# Side-chain swaps in a nanobody against a DUF6881 protein

The target is a DUF6881 domain-containing protein from Burkholderiaceae.

Target sequence: MIYVCVRWIHAIPSEPVFIYSEIDPDNFELRKVEVCADGRMGLSDGANSDGETMLSTEPLPSLQEIATDPQFVPVEITQEEFEMMWPAALLMRRA

Starting nanobody, numbered sequentially along the chain: QVQLQESGGGLVQPGGSLRLSCAASGFTISDYDMSWVRQAPGEGREWVSYISSDGSTTYYADSVKGRFTIARDNVKNTLYLLMDSLKSDDTAVYYCARTPGSSPLARLLLVFDVWGQGTQVTVSS

Every structure here, and every gain, loss or tie, is computed rather than measured.

## Asp113 to Lys

The first mutant swaps Asp113, which rests against target Trp8 from the binder's CDR3 loop, for Lys. Set against the parent sequence, meaning the best design so far, it is predicted to be a far weaker binder.

No reliable bound arrangement emerges, so contacts cannot explain the loss. The reversed charge may be responsible, and Asp113 stays.

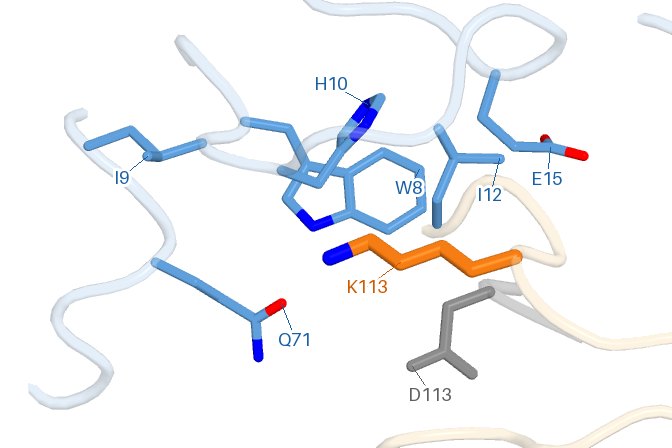
Asp113 to Lys overlaid on the parent's pose, with the old side chain gray, the new one orange and target residues, including Trp8 and Glu15, blue. In every panel, a dashed line is a polar contact in that particular model; some don't hold up in repeat predictions, and the text doesn't count them.

## Arg107 to Tyr

Binder Arg107, in CDR3, forms a salt bridge with target Glu58. Relative to the parent sequence, Tyr here makes the predicted interaction neither stronger nor weaker.

The tyrosine finds no lasting partner, and binder Pro100 loses its hydrogen bond to target Gln71, as does binder Ser103 its packing against target Asp69. The salt bridge seems dispensable, but a tie leaves Arg107 in place.

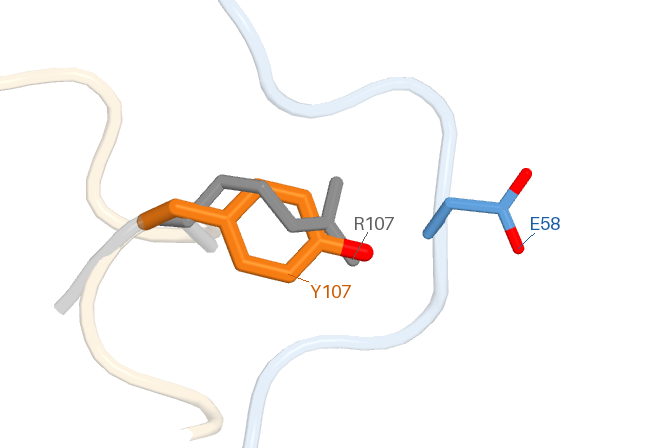
Arg107 to Tyr beside target Glu58.

## Leu105 to Ile

Binder Leu105, also in CDR3, lies against target Pro61 and the helix residue Glu65. With the parent sequence as the baseline, swapping it for Ile raises predicted affinity.

On the target, the isoleucine keeps Pro61, leaves Glu65 and reaches Ile66, Asp69 and Phe72. Binder Ser103 and Leu109 stop packing against target Asp69 and Ile66, respectively. Branching closer to the backbone probably suits this largely nonpolar patch. Ile105 joins the parent sequence.

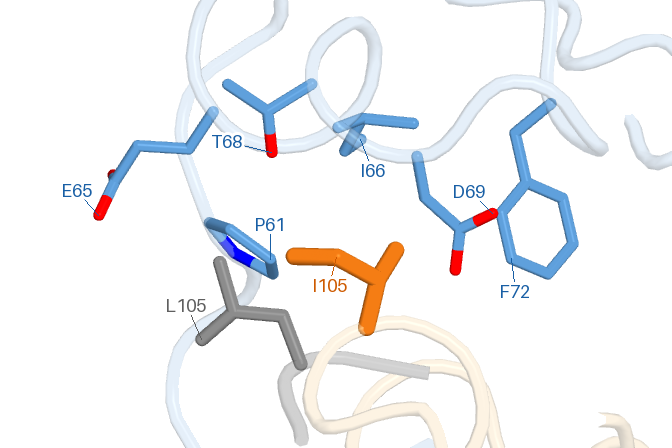
Leu105 to Ile among target Pro61, Glu65, Ile66, Asp69 and Phe72.

## Pro100 to Ser

The binder's CDR3 residue Pro100 touches target Trp8 and makes a backbone hydrogen bond to target Gln71. If the swap to Ser goes ahead, the parent sequence is expected to be the better binder.

Serine preserves these contacts and adds a hydrogen bond to Gln71, so an extra bond is no guarantee of a gain. Proline's ring may hold the loop in a useful shape, and it is retained.

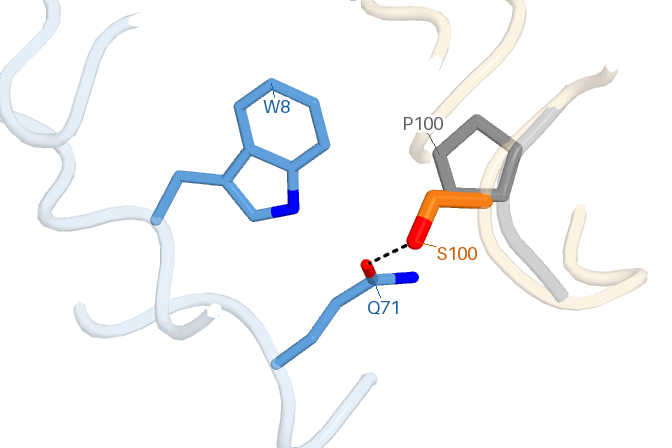
Pro100 to Ser next to target Trp8 and Gln71.

## Arg107 to His

This mutant puts His in place of binder Arg107, the salt-bridge partner of target Glu58. Compared with the parent sequence, it is modelled as a roughly equivalent binder.

Histidine makes no persistent contact with the target. The charge pair may earn little more than it costs to strip water from both partners. The parent sequence is unchanged.

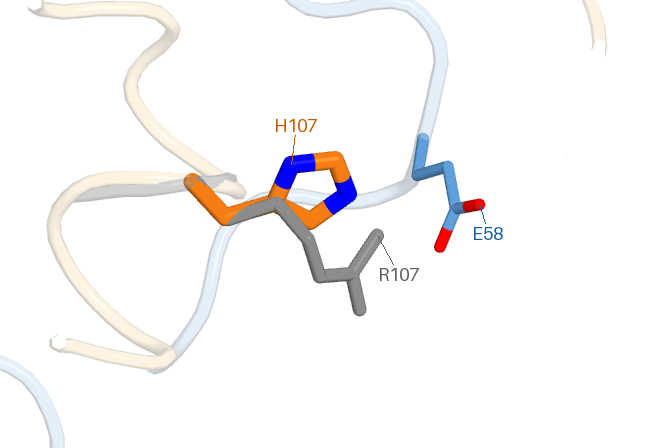
Arg107 to His beside target Glu58.

## Ile105 to Val and Leu108 to Ile

Binder Ile105, which touches target Pro61, Ile66, Asp69 and Phe72, becomes Val. Binder Leu108, which meets target Glu58 and Pro61 and has a backbone hydrogen bond to target Ser56, becomes Ile. Together the swaps make the predicted interaction stronger than that of the parent sequence.

The valine gives up only Pro61, and the isoleucine keeps its predecessor's contacts. Binder Ser103 now packs against target Asp69, and binder Leu109 against target Leu60. The loop may seat more comfortably, though neither swap can be credited alone. Both are carried forward.

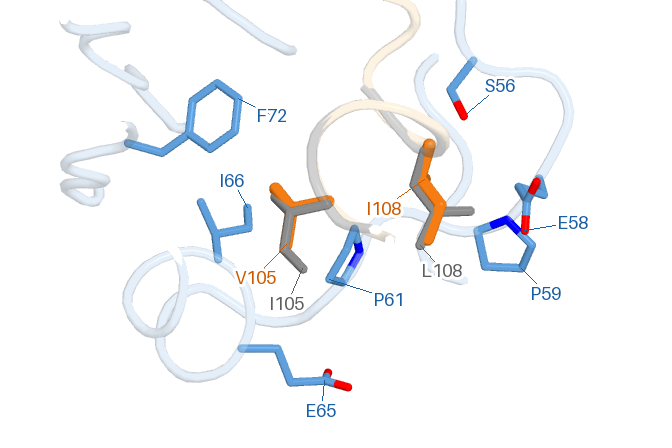
Ile105 to Val and Leu108 to Ile, with target Ser56, Glu58, Pro61, Ile66 and Phe72.

## Pro100 to Met

Here Met replaces binder Pro100, which sits on target Trp8 and bonds through the backbone to target Gln71. Taking the parent sequence as the baseline, the swap lowers computed affinity.

Methionine keeps the backbone bond but leaves Trp8 to lie against target His10 and Gln71, while binder Ser103 stops packing against target Asp69. As with serine, losing the ring's restraint is a plausible cause. Pro100 stays.

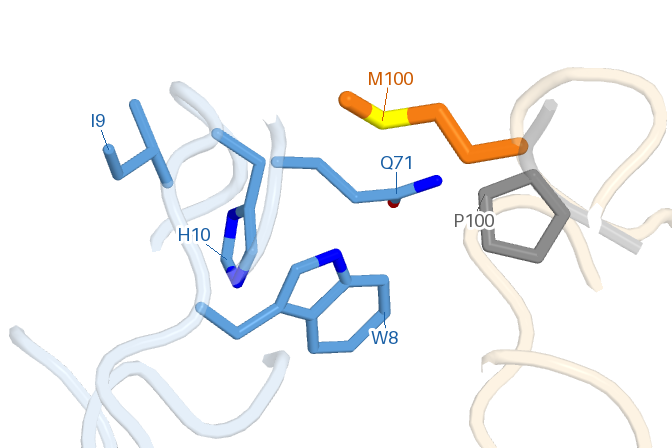
Pro100 to Met near target Trp8, His10 and Gln71.

## Leu109 to Ala

In CDR3, binder Leu109 nestles against target Leu60 and Phe72 and makes a backbone hydrogen bond to target Lys32. If it is trimmed to Ala, the parent sequence is predicted to be the better binder by far.

Only the backbone bond survives. Binder Ile108 picks up target Leu60, and binder Val105 loses target Asp69. A methyl group probably leaves a hydrophobic space unfilled, and the swap is dropped.

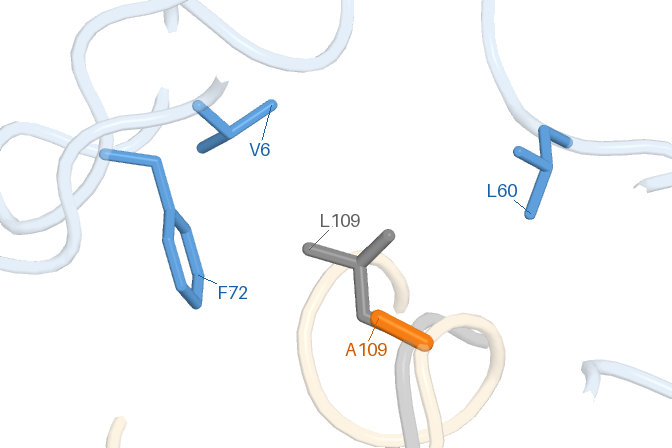
Leu109 to Ala facing target Val6, Leu60 and Phe72.

## Val105 to Leu

Binder Val105, in contact with target Ile66, Asp69 and Phe72, returns to Leu while binder Ile108 remains. Set against the parent sequence, this mutant is a far weaker binder in the prediction.

Leucine keeps Ile66 and Phe72 but trades Asp69 for target Pro61. It has now trailed both Ile and Val, which suggests a preference for branching at the beta carbon. Val105 is kept.

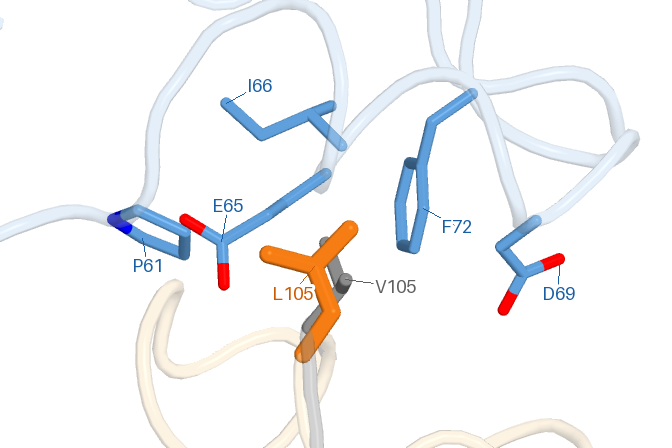
Val105 to Leu among target Pro61, Ile66, Asp69 and Phe72.

## Ser103 to Asn and Val105 to Ala

Binder Ser103, which touches and hydrogen-bonds to target Asp69, becomes Asn. Binder Val105, lying on target Ile66, Asp69 and Phe72, becomes Ala. Relative to the parent sequence, the pair weakens the modelled interaction.

The asparagine still touches Asp69 but bonds to target Thr68, and the alanine reaches only Ile66. Binder Asp113 gains contact with target Trp8, while binder Leu109 leaves target Leu60. Thinner nonpolar packing could be the cause, but the swaps cannot be separated. Neither is kept.

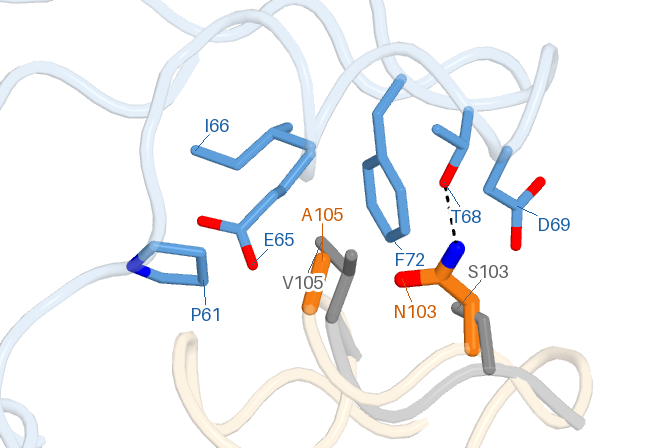
Ser103 to Asn and Val105 to Ala, with target Ile66, Thr68, Asp69 and Phe72.

## Gly101 to Gln and Arg107 to Tyr

In CDR3, Gln replaces binder Gly101, which just grazes target Gln71, and Tyr replaces binder Arg107, paired with target Glu58. Predicted affinity falls below the baseline of the parent sequence.

The glutamine still only brushes Gln71, while the tyrosine rests on Glu58 and hydrogen-bonds to it. Binder Ser103 and Leu109 lose their packing against target Asp69 and Leu60. Tyr alone is neutral in an earlier parent, so losing glycine's backbone freedom is a possible, untested cause. Both swaps are set aside.

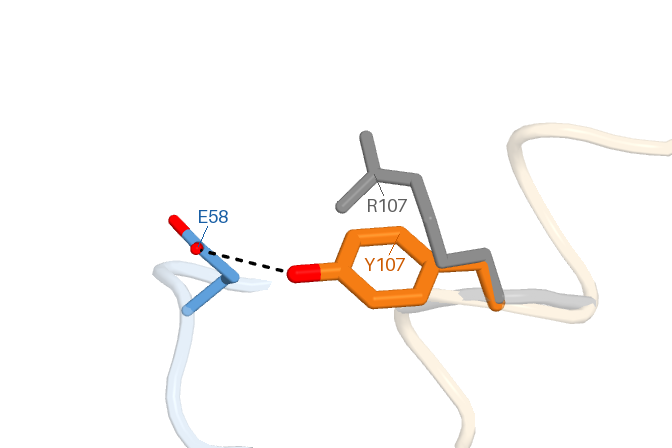
The Arg107 to Tyr swap of this pair, beside target Glu58.

## Phe112 to Ile

Binder Phe112, late in CDR3, leans on Met54 in a target loop. If Ile takes its place, the parent sequence is expected to be much the better binder.

Isoleucine loses Met54 and only skims target Trp8 and Glu15. Binder Leu110 gains target Ser56, and binder Val105 loses target Asp69. Aromatic rings pair well with methionine, and hydrophobicity alone seems a poor substitute. Phe112 remains.

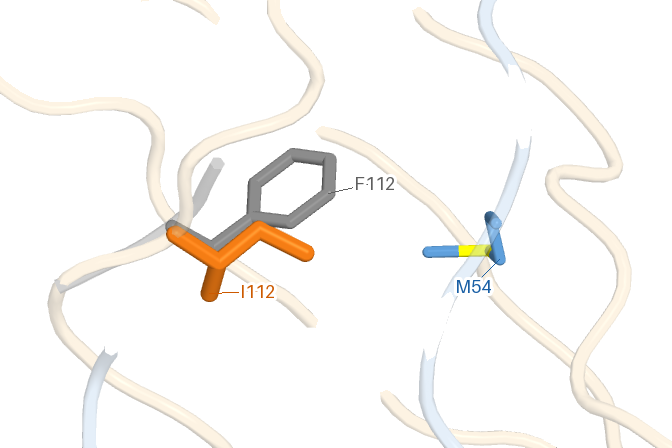
Phe112 to Ile beside target Met54.

## Phe112 to Arg

The same binder ring, resting on target Met54, is now swapped for Arg. Next to the parent sequence, the mutant is computed to be a far weaker binder.

It cannot be placed on the target with confidence, so its contacts are unknown. A flexible, charged chain presumably cannot do the ring's job either, and the swap is discarded.

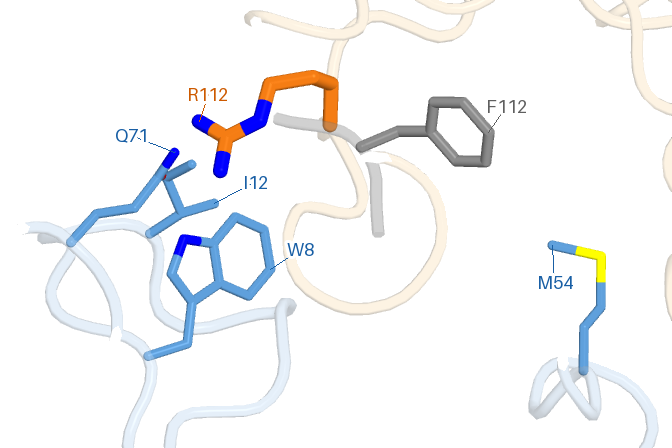
Phe112 to Arg overlaid on the parent's pose, near target Trp8, Ile12, Met54 and Gln71.

## Pro100 to His

This mutant has His instead of binder Pro100, the neighbor of target Trp8 and Gln71. Relative to the parent sequence, the swap makes the predicted interaction much weaker.

Histidine retains proline's contacts and adds packing and a hydrogen bond with Gln71, so the contacts do not explain the loss. Loop shape is again the likely issue, and proline stays.

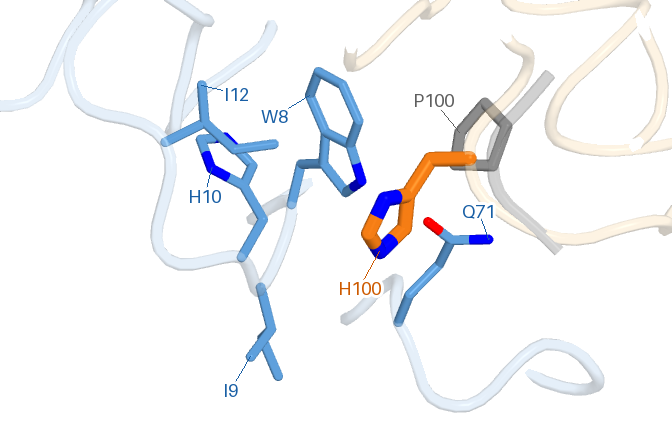
Pro100 to His near target Trp8, His10 and Gln71.

## Ala106 to Asn and Leu109 to Gln

Binder Ala106 and Leu109 both touch target Phe72, and the leucine also meets target Leu60 and Lys32. Against the parent sequence, swapping them for Asn and Gln sharply lowers predicted affinity.

No dependable complex results. Polar amides are probably costly to bury against a nonpolar surface, though each swap's share is unknown. Neither goes forward.

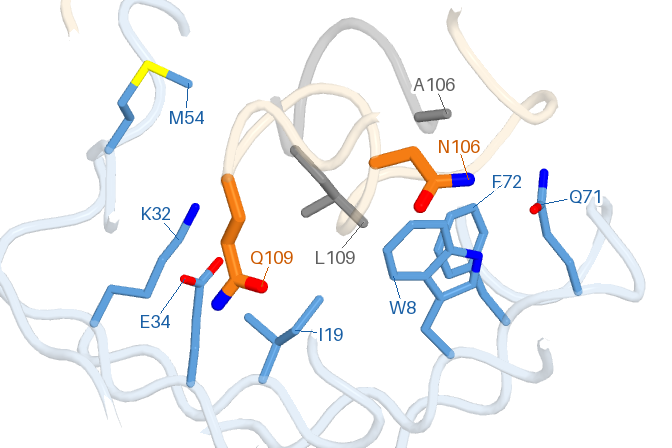
Ala106 to Asn and Leu109 to Gln overlaid on the parent's pose, with target Trp8, Ile19, Lys32 and Phe72.

## Ser103 to Thr and Arg107 to Tyr

Binder Ser103 hydrogen-bonds to target Asp69, and binder Arg107 pairs with target Glu58. If they become Thr and Tyr, the parent sequence is predicted to bind far better than the mutant.

The mutant's placement is too uncertain to show contacts. Threonine's extra methyl may crowd the loop, or the swaps may be harmful only in combination. The parent sequence stands.

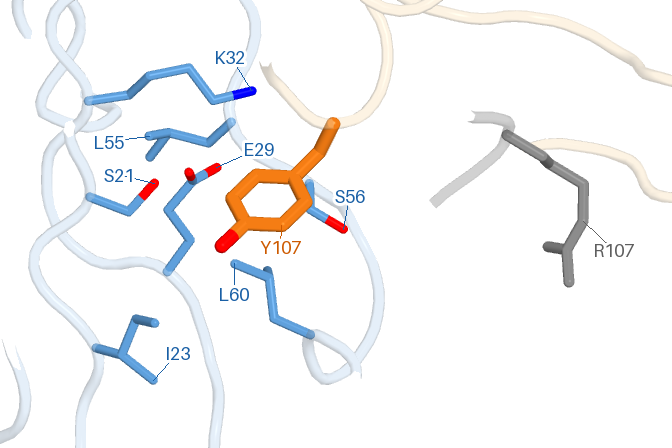
The Arg107 to Tyr swap of this pair overlaid on the parent's pose, near target Glu29, Lys32, Ser56 and Leu60.

## Thr99 to His

Binder Thr99, early in CDR3, has no lasting contact with the target. The His mutant, set against the parent sequence, is predicted to be a stronger binder.

Histidine has no steady partner either. Binder Asp113 gains target Trp8, while binder Ser103 and Leu109 lose their packing against target Asp69 and Leu60. These shifts do not clearly explain the gain, which may come indirectly through loop shape. His99 is adopted.

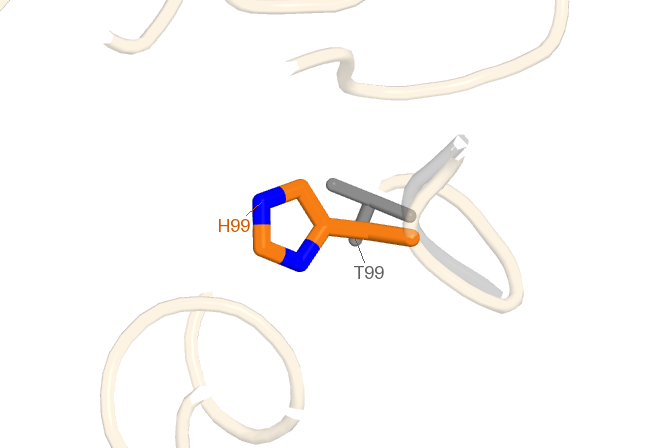
Thr99 to His, with no target residue close enough to draw.

## What this target wants from a binder

The best design carries Thr99 to His, Leu105 to Val and Leu108 to Ile, and is predicted to bind far better than the start, with a confidently modelled interface.

Final sequence: QVQLQESGGGLVQPGGSLRLSCAASGFTISDYDMSWVRQAPGEGREWVSYISSDGSTTYYADSVKGRFTIARDNVKNTLYLLMDSLKSDDTAVYYCARHPGSSPVARILLVFDVWGQGTQVTVSS

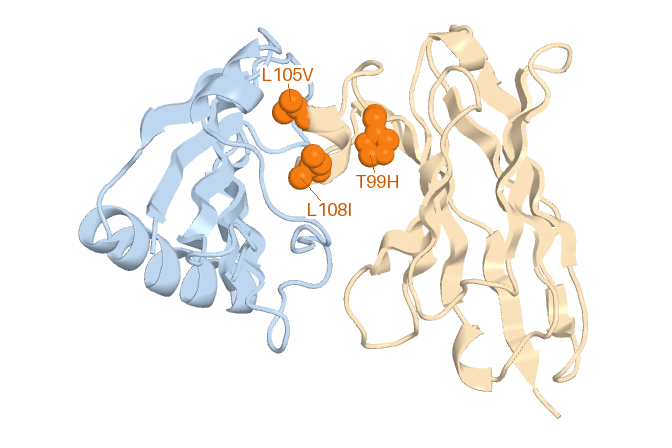
The final complex, with the target pale blue, the binder pale orange and the side chains that differ from the start as orange spheres.

The predictions favor a CDR3 that fits nonpolar side chains around target Phe72 and Ile66: a beta-branched residue at binder position 105, best seen as Val together with Ile108, and a full-sized Leu109 alongside Ala106. Near target Trp8 and Gln71, they favor binder Pro100 and Asp113, with His99 apparently helping indirectly. Binder Phe112 is strongly preferred to Ile or Arg, although its contact with target Met54 does not persist in the final model.

Binder Ser103 hydrogen-bonds to target Asp69, but it and binder Gly101 are varied only in pairs. Binder Val111 and the framework residues Val37, Gln39, Arg45 and Trp115 also contact the target and remain untested. Binder Arg107 tolerates Tyr or His as a single swap.

The predictions argue against replacing the binder's proline at 100 to gain hydrogen bonds, placing Leu at 105, shrinking 109, making 106 and 109 polar together, removing the ring at 112 or reversing the charge at 113.